The target is a metalloregulator, an ArsR/SmtB family transcription factor from the Terrabacteria group, possibly just one domain of it: MLPLYLKVMKALGDTSRVRILKMLEHKGELCVCDMINVLALSQPTVSNHLALLKEADLLKDRKEGRWVYYSLNRSANVYGKTLLGQLQEWMNDEPVFIEDRRRLDQMDDSGCALDEEKR

The starting binder is a 76-residue minibinder: GEEEIEAIAREFVEAAKDIDLELYKLAYRSLKEVYEIKVEESKGGEVTEAEKLELKAIKAILKILKEKIEEMERNQ

A model of the two together, with the target as the first chain:
């Protein structure tokens, strides 16, 4: 149990990974492309962040066709579960997290990711 | 024993070296909640040696977190 807490602490040592957690808290579930667009990072970089977060038992995924969706693992071990619970009220007024939420909401309305799926 | 707790504390310091002040505060609150949960669970029966070691390790980490938070606040 406690070795998993060490992985949780390591996972928090990167701003992009913390932003991913806050984005998932806001939307519940996201695909990798949504996170790439908001973070403005390469796909391999975002995929590596997601792998580290999943190794810390903070995320779960599901596949729907060729798409992979990520969400917070709120049924995790007690160390991850309490961290994710505390995250809900943590730093919601910070500009970077406000802007991330705004960008995510714009993607739902504008359909910018859907434009890439055109024939 | 004390040697095991010191080893755990050293691993924690390395794992947490890249964390900023606000993240340390989040970690402190969440682990304190874990501690309170585990103490309450221990009231229900016999506590194993592994559980006693885990509680002692959590308490040691909480002390490290609190001291680090205080240090970082002094430097603001």

The site is largely hydrophobic. One target helix contributes Tyr5, Leu6, Met9 and Leu12, another supplies Val78, Tyr79, Thr82, Leu83, Gln86 and Leu87, and Trp90 and Met91 follow in a loop. The binder lays its second helix across this surface, flanked by the other two. All structures and outcomes here are computational, so each effect on binding is predicted rather than measured by experiment. Each design is compared with the template, the best sequence so far.

The first design combines p.Ile19His and p.Glu46Lys, both in binder loops. Ile19 rests on target Met9 and Leu12, while Glu46 has no steady contact. The modelled interface improves, and this becomes the template. His19 hydrogen-bonds to the target's Met9 backbone and Lys46 stays clear of the target, so the bond is a plausible, though unisolated, cause.

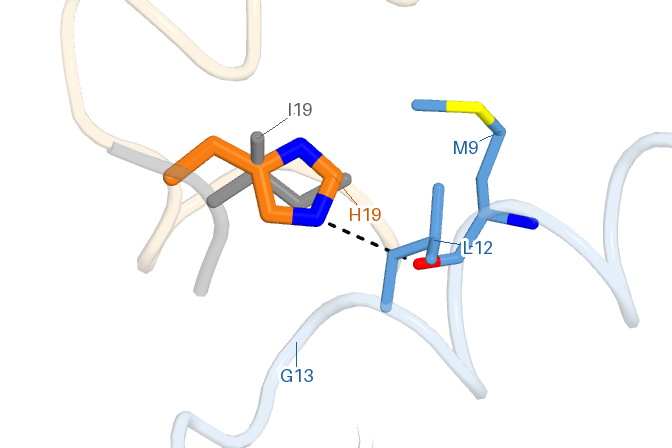
The p.Ile19His swap beside target Met9, Leu12 and Gly13, with the old side chain gray, the new one orange and target residues blue. Each close-up shows one of several predicted models, with close polar atoms joined by dashes; a bond that most other predictions lack is treated as absent in the text.

Next come p.Phe12Ile in helix 1 and p.Leu23Tyr in helix 2. Phe12 covers target Tyr5, Leu6 and Met9, and Leu23 meets target Leu12 and Trp90. The calculation disfavors the pair. Ile12 no longer reaches Met9, and Tyr23 leaves Trp90 and bonds to the Met9 backbone as binder His19 lets go. Lost hydrophobic packing may be the cost.

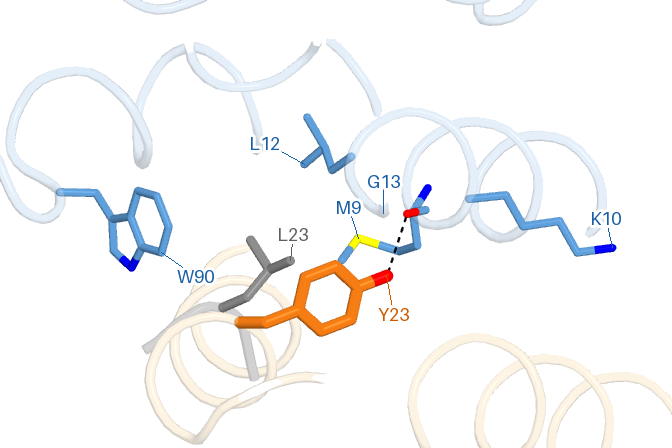
The p.Leu23Tyr swap near target Met9, Leu12 and Trp90.

With p.Phe12Trp and p.Ala15Leu, helix 1 grows at Phe12 and at the alanine touching target Lys10. This is expected to hurt. Trp12 keeps only Met9 of the three target partners, and Leu15 merely grazes Lys10. The added bulk seems to reseat the helix.

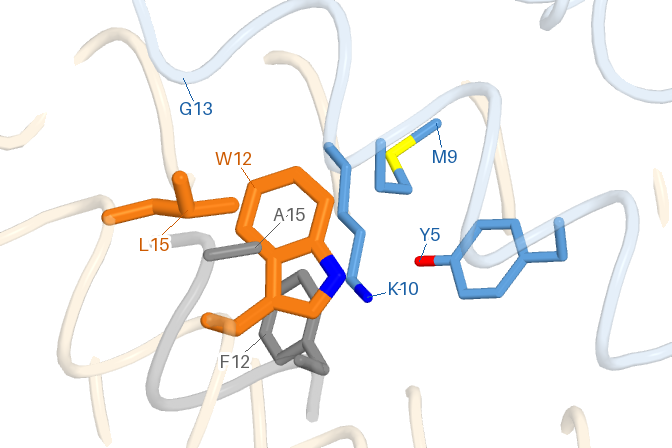
The p.Phe12Trp and p.Ala15Leu swaps near target Tyr5, Met9 and Lys10, with the old binder laid onto the new pose.

The single swap p.Tyr24Arg replaces a helix 2 residue with no stable target contact. It is predicted to be helpful and joins the template. Arg24 makes no lasting contact either, and binder Ala27 loses a hydrogen bond to target Tyr5, so the contacts leave the gain unexplained.

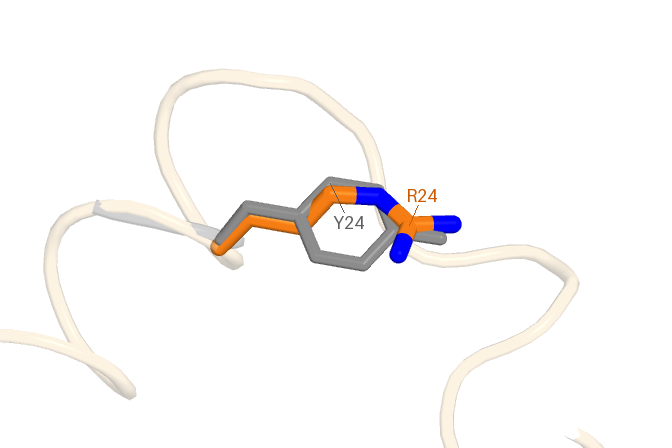
The p.Tyr24Arg swap, with no target residue close enough to draw.

In p.Ala15Arg with p.Glu33Arg, the old alanine touches target Lys10, and the glutamate, on helix 2, lies against target Thr82 and bonds to Gln86. The modelled interface deteriorates sharply. Arg33 keeps Thr82 but drops the bond, Arg15 finds no steady partner, and other helix 1 contacts slip. A long cation may sit poorly beside Lys10.

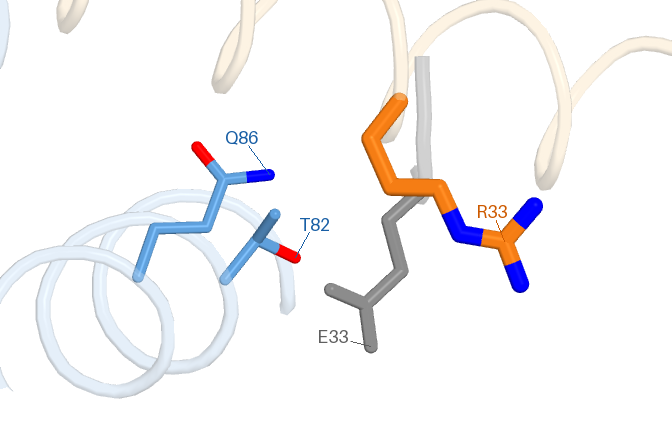
The p.Glu33Arg swap near target Thr82 and Gln86.

Both p.Glu22Lys and p.Leu26Pro fall in helix 2. Glu22 packs against target Trp90 and Met91, bonding to Trp90 through its own backbone, and Leu26 nestles among target Leu83, Gln86, Leu87 and Trp90. The pair is strongly disfavored by the calculation. Lys22 keeps the bond but not the Trp90 packing, and Pro26 loses Leu83 and Gln86. Proline, lacking an amide hydrogen, probably also strains the helix.

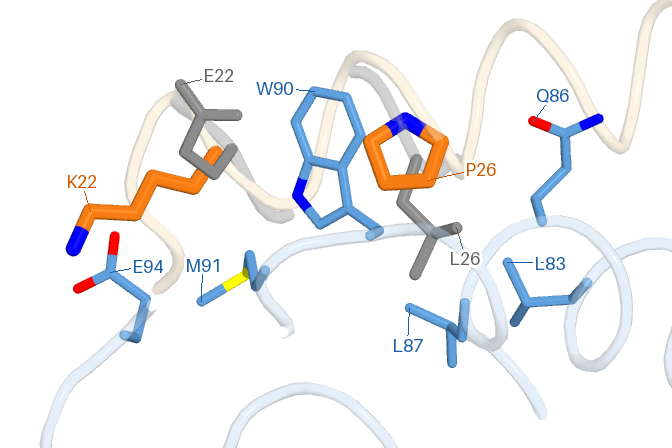
The p.Leu26Pro and p.Glu22Lys swaps near target Leu83, Gln86, Leu87, Trp90 and Met91.

Another design pairs p.Glu22Arg, at that same Trp90 contact, with p.Glu54Met in helix 3, where the glutamate touches target Met1 and bonds to Tyr79. It is predicted to be very harmful. No reliable pose emerges, so there are no new contacts to read, though methionine is a poor substitute for a hydrogen-bonding carboxylate.

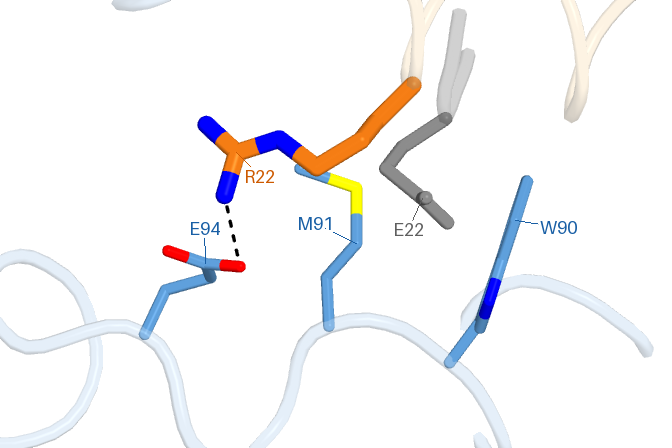
The p.Glu22Arg swap near target Trp90, Met91 and Glu94.

Back in the first loop are p.Asp18Asn and p.His19Leu. Asp18 has no settled partner, while His19 bonds to the target's Met9 backbone and touches Met9 and Leu12. The calculation favors these swaps, and both are carried forward. Asn18 settles against target Gly13, Leu19 rests on Leu12, and binder Ala15 gains target Leu6. The histidine's bond is dispensable, and an uncharged loop may sit better on this nonpolar patch.

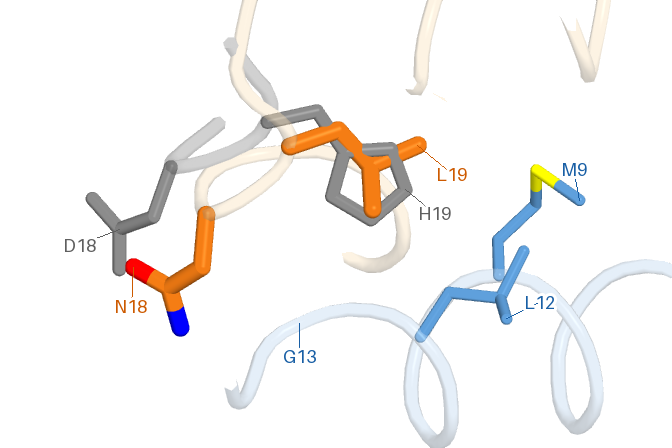
The p.His19Leu and p.Asp18Asn swaps near target Met9, Leu12 and Gly13.

Then p.Arg29Phe replaces a helix 2 residue bonded to target Gln86, while p.Leu65Met changes one in helix 3 that just brushes target Tyr5. Together they are expected to hurt badly. Met65 remains marginal, but Phe29 trades the bond for packing on target Trp90, which loses its bond to binder Glu22 and its contact with Leu23. The ring may be disturbing an already good fit.

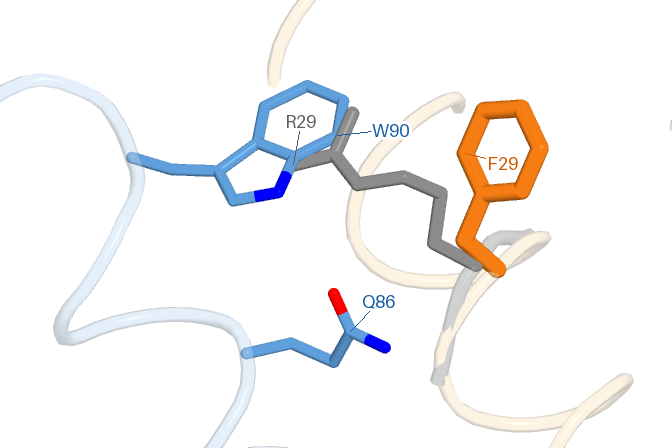
The p.Arg29Phe swap near target Gln86 and Trp90.

Two glutamates turn aromatic in p.Glu11Tyr and p.Glu22Phe. Glu11, on helix 1, leans on target Leu6, and Glu22 on Trp90 and Met91. The modelled interface deteriorates markedly. Tyr11 adds a bond to target Lys10, but Phe22 holds only Met91 and binder Leu23 leaves Trp90. That rearrangement probably outweighs the new bond.

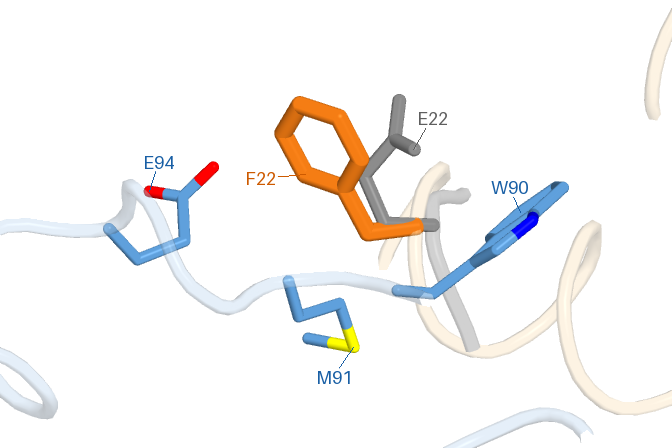
The p.Glu22Phe swap near target Trp90, Met91 and Glu94.

The swaps p.Asn18His and p.Arg29Tyr alter the residues meeting target Gly13 and Gln86, respectively. They are predicted to be harmful. His18 keeps Gly13, while Tyr29 abandons Gln86 for Trp90, and binder Glu22 loses its target contacts. The echo of Phe29 suggests that a ring is unwelcome here.

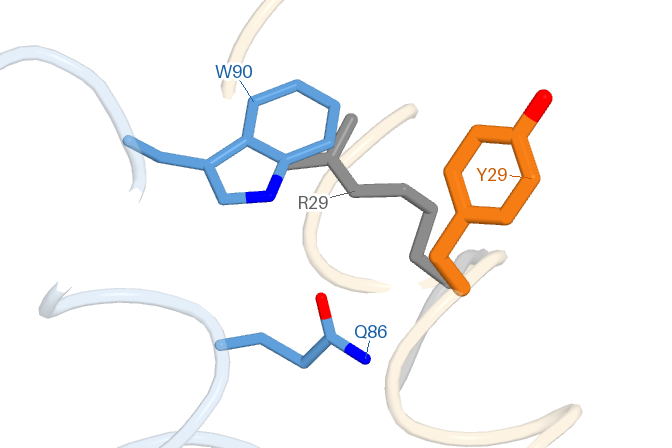
The p.Arg29Tyr swap near target Gln86 and Trp90.

With p.Glu11Gln and p.Ala57Val, the old glutamate lies on target Leu6, and the helix 3 alanine hardly reaches target Leu2. The calculation disfavors the combination. Gln11 retains Leu6, and Val57 gains Leu2 as binder Ile8 loses it. This even exchange does little to explain the result.

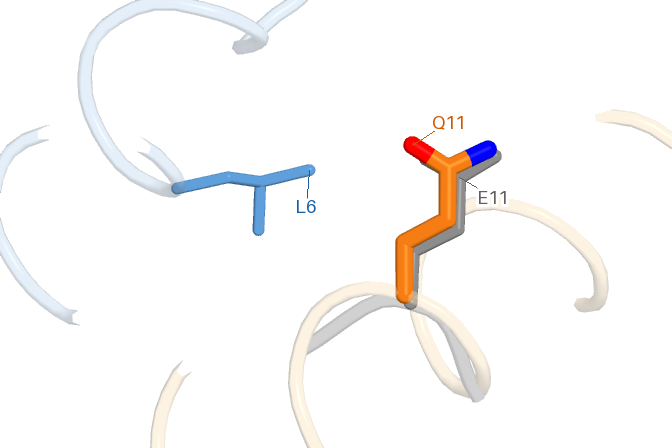
The p.Glu11Gln swap beside target Leu6.

Next are p.Ser30Tyr and p.Glu33Ser in helix 2. Ser30 touches target Thr82, Leu83 and Gln86, with its backbone bonded to Thr82, and Glu33 meets Thr82 and Gln86. The modelled interface is about as good as before, so the template stands. Tyr30 reaches across to target Tyr5, Val8 and Tyr79, and Ser33 still bonds to Gln86. Helix 1 sheds some packing, perhaps cancelling the gain.

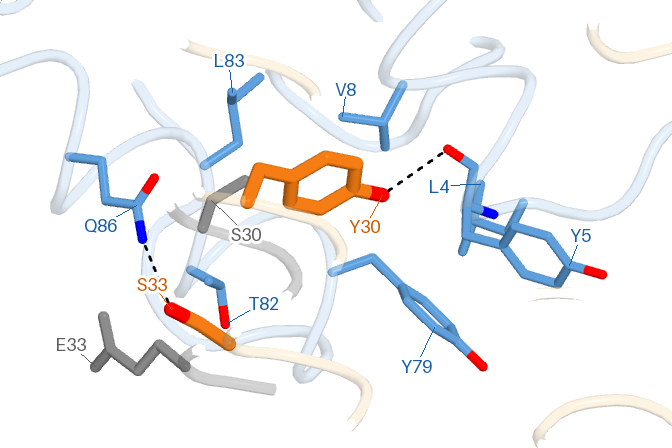
The p.Ser30Tyr and p.Glu33Ser swaps near target Tyr5, Val8, Tyr79, Thr82 and Gln86.

Further along helix 2, p.Lys38Tyr replaces a lysine lying against target Tyr79. It is predicted to be harmless but brings no gain and is not kept. Tyr38 meets target Val78 instead, apparently exchanging one peripheral contact for another.

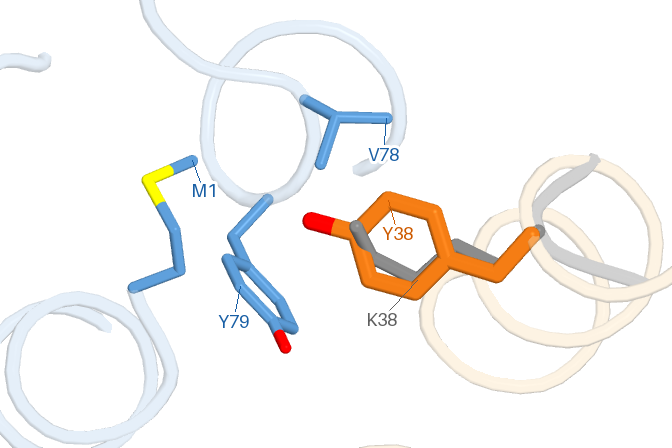
The p.Lys38Tyr swap near target Val78 and Tyr79.

Now p.Ala15Leu returns alongside p.Glu22Ile. Ala15 touches target Leu6 and Lys10, and Glu22 holds Trp90 and Met91. The calculation comes down heavily against the pair. Leu15 adds target Met9 and Ile22 keeps both neighbors, but the bond to Trp90 goes, along with binder contacts from Asn18 to Gly13 and Leu23 to Trp90. The new side chains seem to unsettle the surrounding fit.

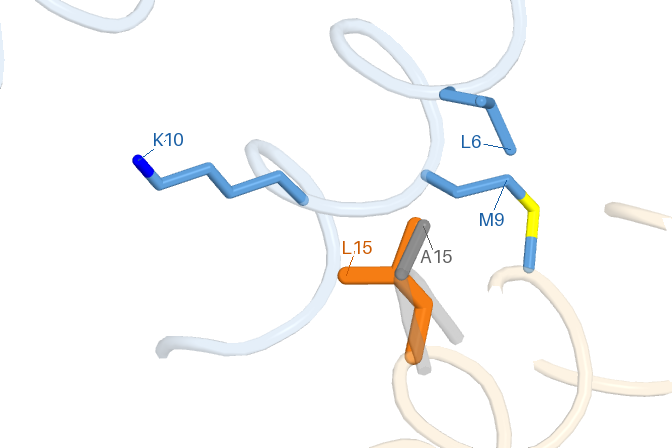
The p.Ala15Leu swap near target Leu6, Met9 and Lys10.

On its own, p.Leu19Ile restores the starting residue where leucine rests on target Leu12. The modelled interface deteriorates. Ile19 touches both Met9 and Leu12, so lost contacts are not the explanation. Since histidine and leucine both branch farther out, branching next to the backbone may suit this loop poorly.

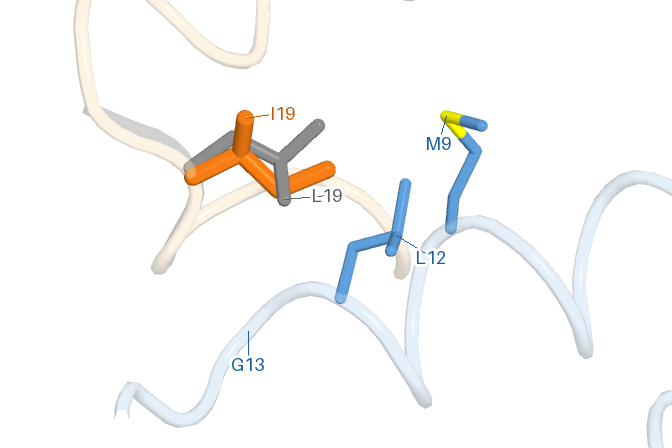
The p.Leu19Ile swap near target Met9, Leu12 and Gly13.

The swap p.Leu26Phe enlarges the residue among target Leu83, Gln86, Leu87 and Trp90. The calculation is essentially indifferent, and leucine stays. Phe26 keeps all these partners, although binder Glu22 loses Trp90. The pocket appears to accept either large hydrophobe, and losing Glu22's bond need not be costly.

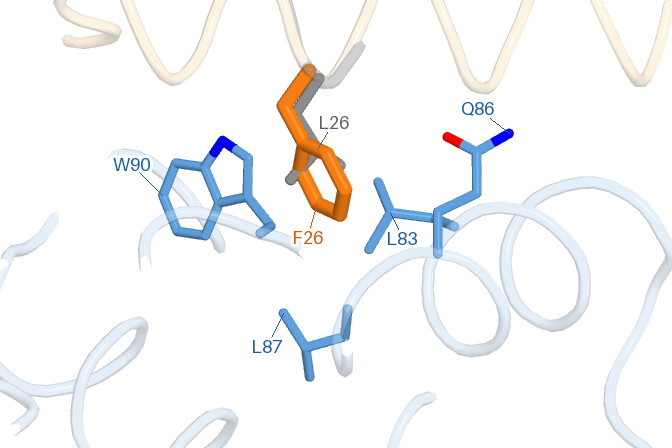
The p.Leu26Phe swap among target Leu83, Gln86, Leu87 and Trp90.

In p.Glu33Ile with p.Glu54Gln, the old glutamates bond to target Gln86 and Tyr79, respectively. The pair is expected neither to help nor to hurt, and is left out. Ile33 lies on Thr82 and Gln86 without a bond, while Gln54 keeps the bond to Tyr79. Neither negative charge looks essential.

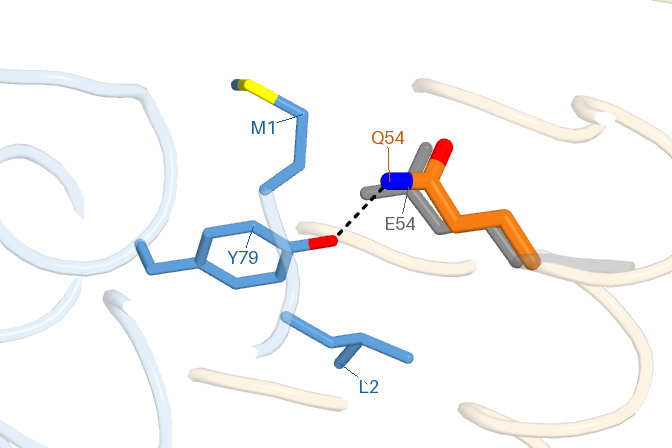
The p.Glu54Gln swap near target Met1, Leu2 and Tyr79.

The best design carries p.Asp18Asn, p.Ile19Leu, p.Tyr24Arg and p.Glu46Lys. Its interface is confidently modelled and predicted to be far better than the starting one: GEEEIEAIAREFVEAAKNLDLELRKLAYRSLKEVYEIKVEESKGGKVTEAEKLELKAIKAILKILKEKIEEMERNQ

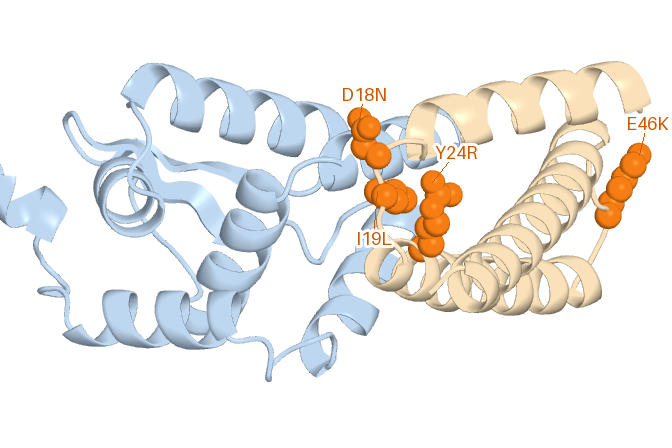
The final complex, with the target pale blue, the binder pale orange and side chains that differ from the start as orange spheres.

For this target, the predictions favor a hydrophobic core: binder Phe12 over target Tyr5, Leu6 and Met9, binder Leu23 against target Val18 and Trp90, and leucine or phenylalanine at 26 beside target Leu83 and Leu87. Binder Leu31, Val34 and Ile58, never varied, cover target Tyr79. In the loop, the predictions prefer leucine to isoleucine at 19, alongside Asn18. Away from the target, Arg24 is favored over tyrosine for reasons the contacts do not show.

Around that core, the predictions favor keeping Glu22 at target Trp90 and Met91, Arg29 bonded to target Gln86, a small residue at 15 and a hydrogen-bonding side chain at 54 for target Tyr79. Binder positions 30, 33 and 38 look more permissive. The changes to avoid are proline at 26, rings at 29, bulk at 15 and replacement of Phe12 or Glu22, though each of these warnings rests on paired swaps. Extra contacts alone are a poor guide, since several designs gain them and still fare worse in the calculation.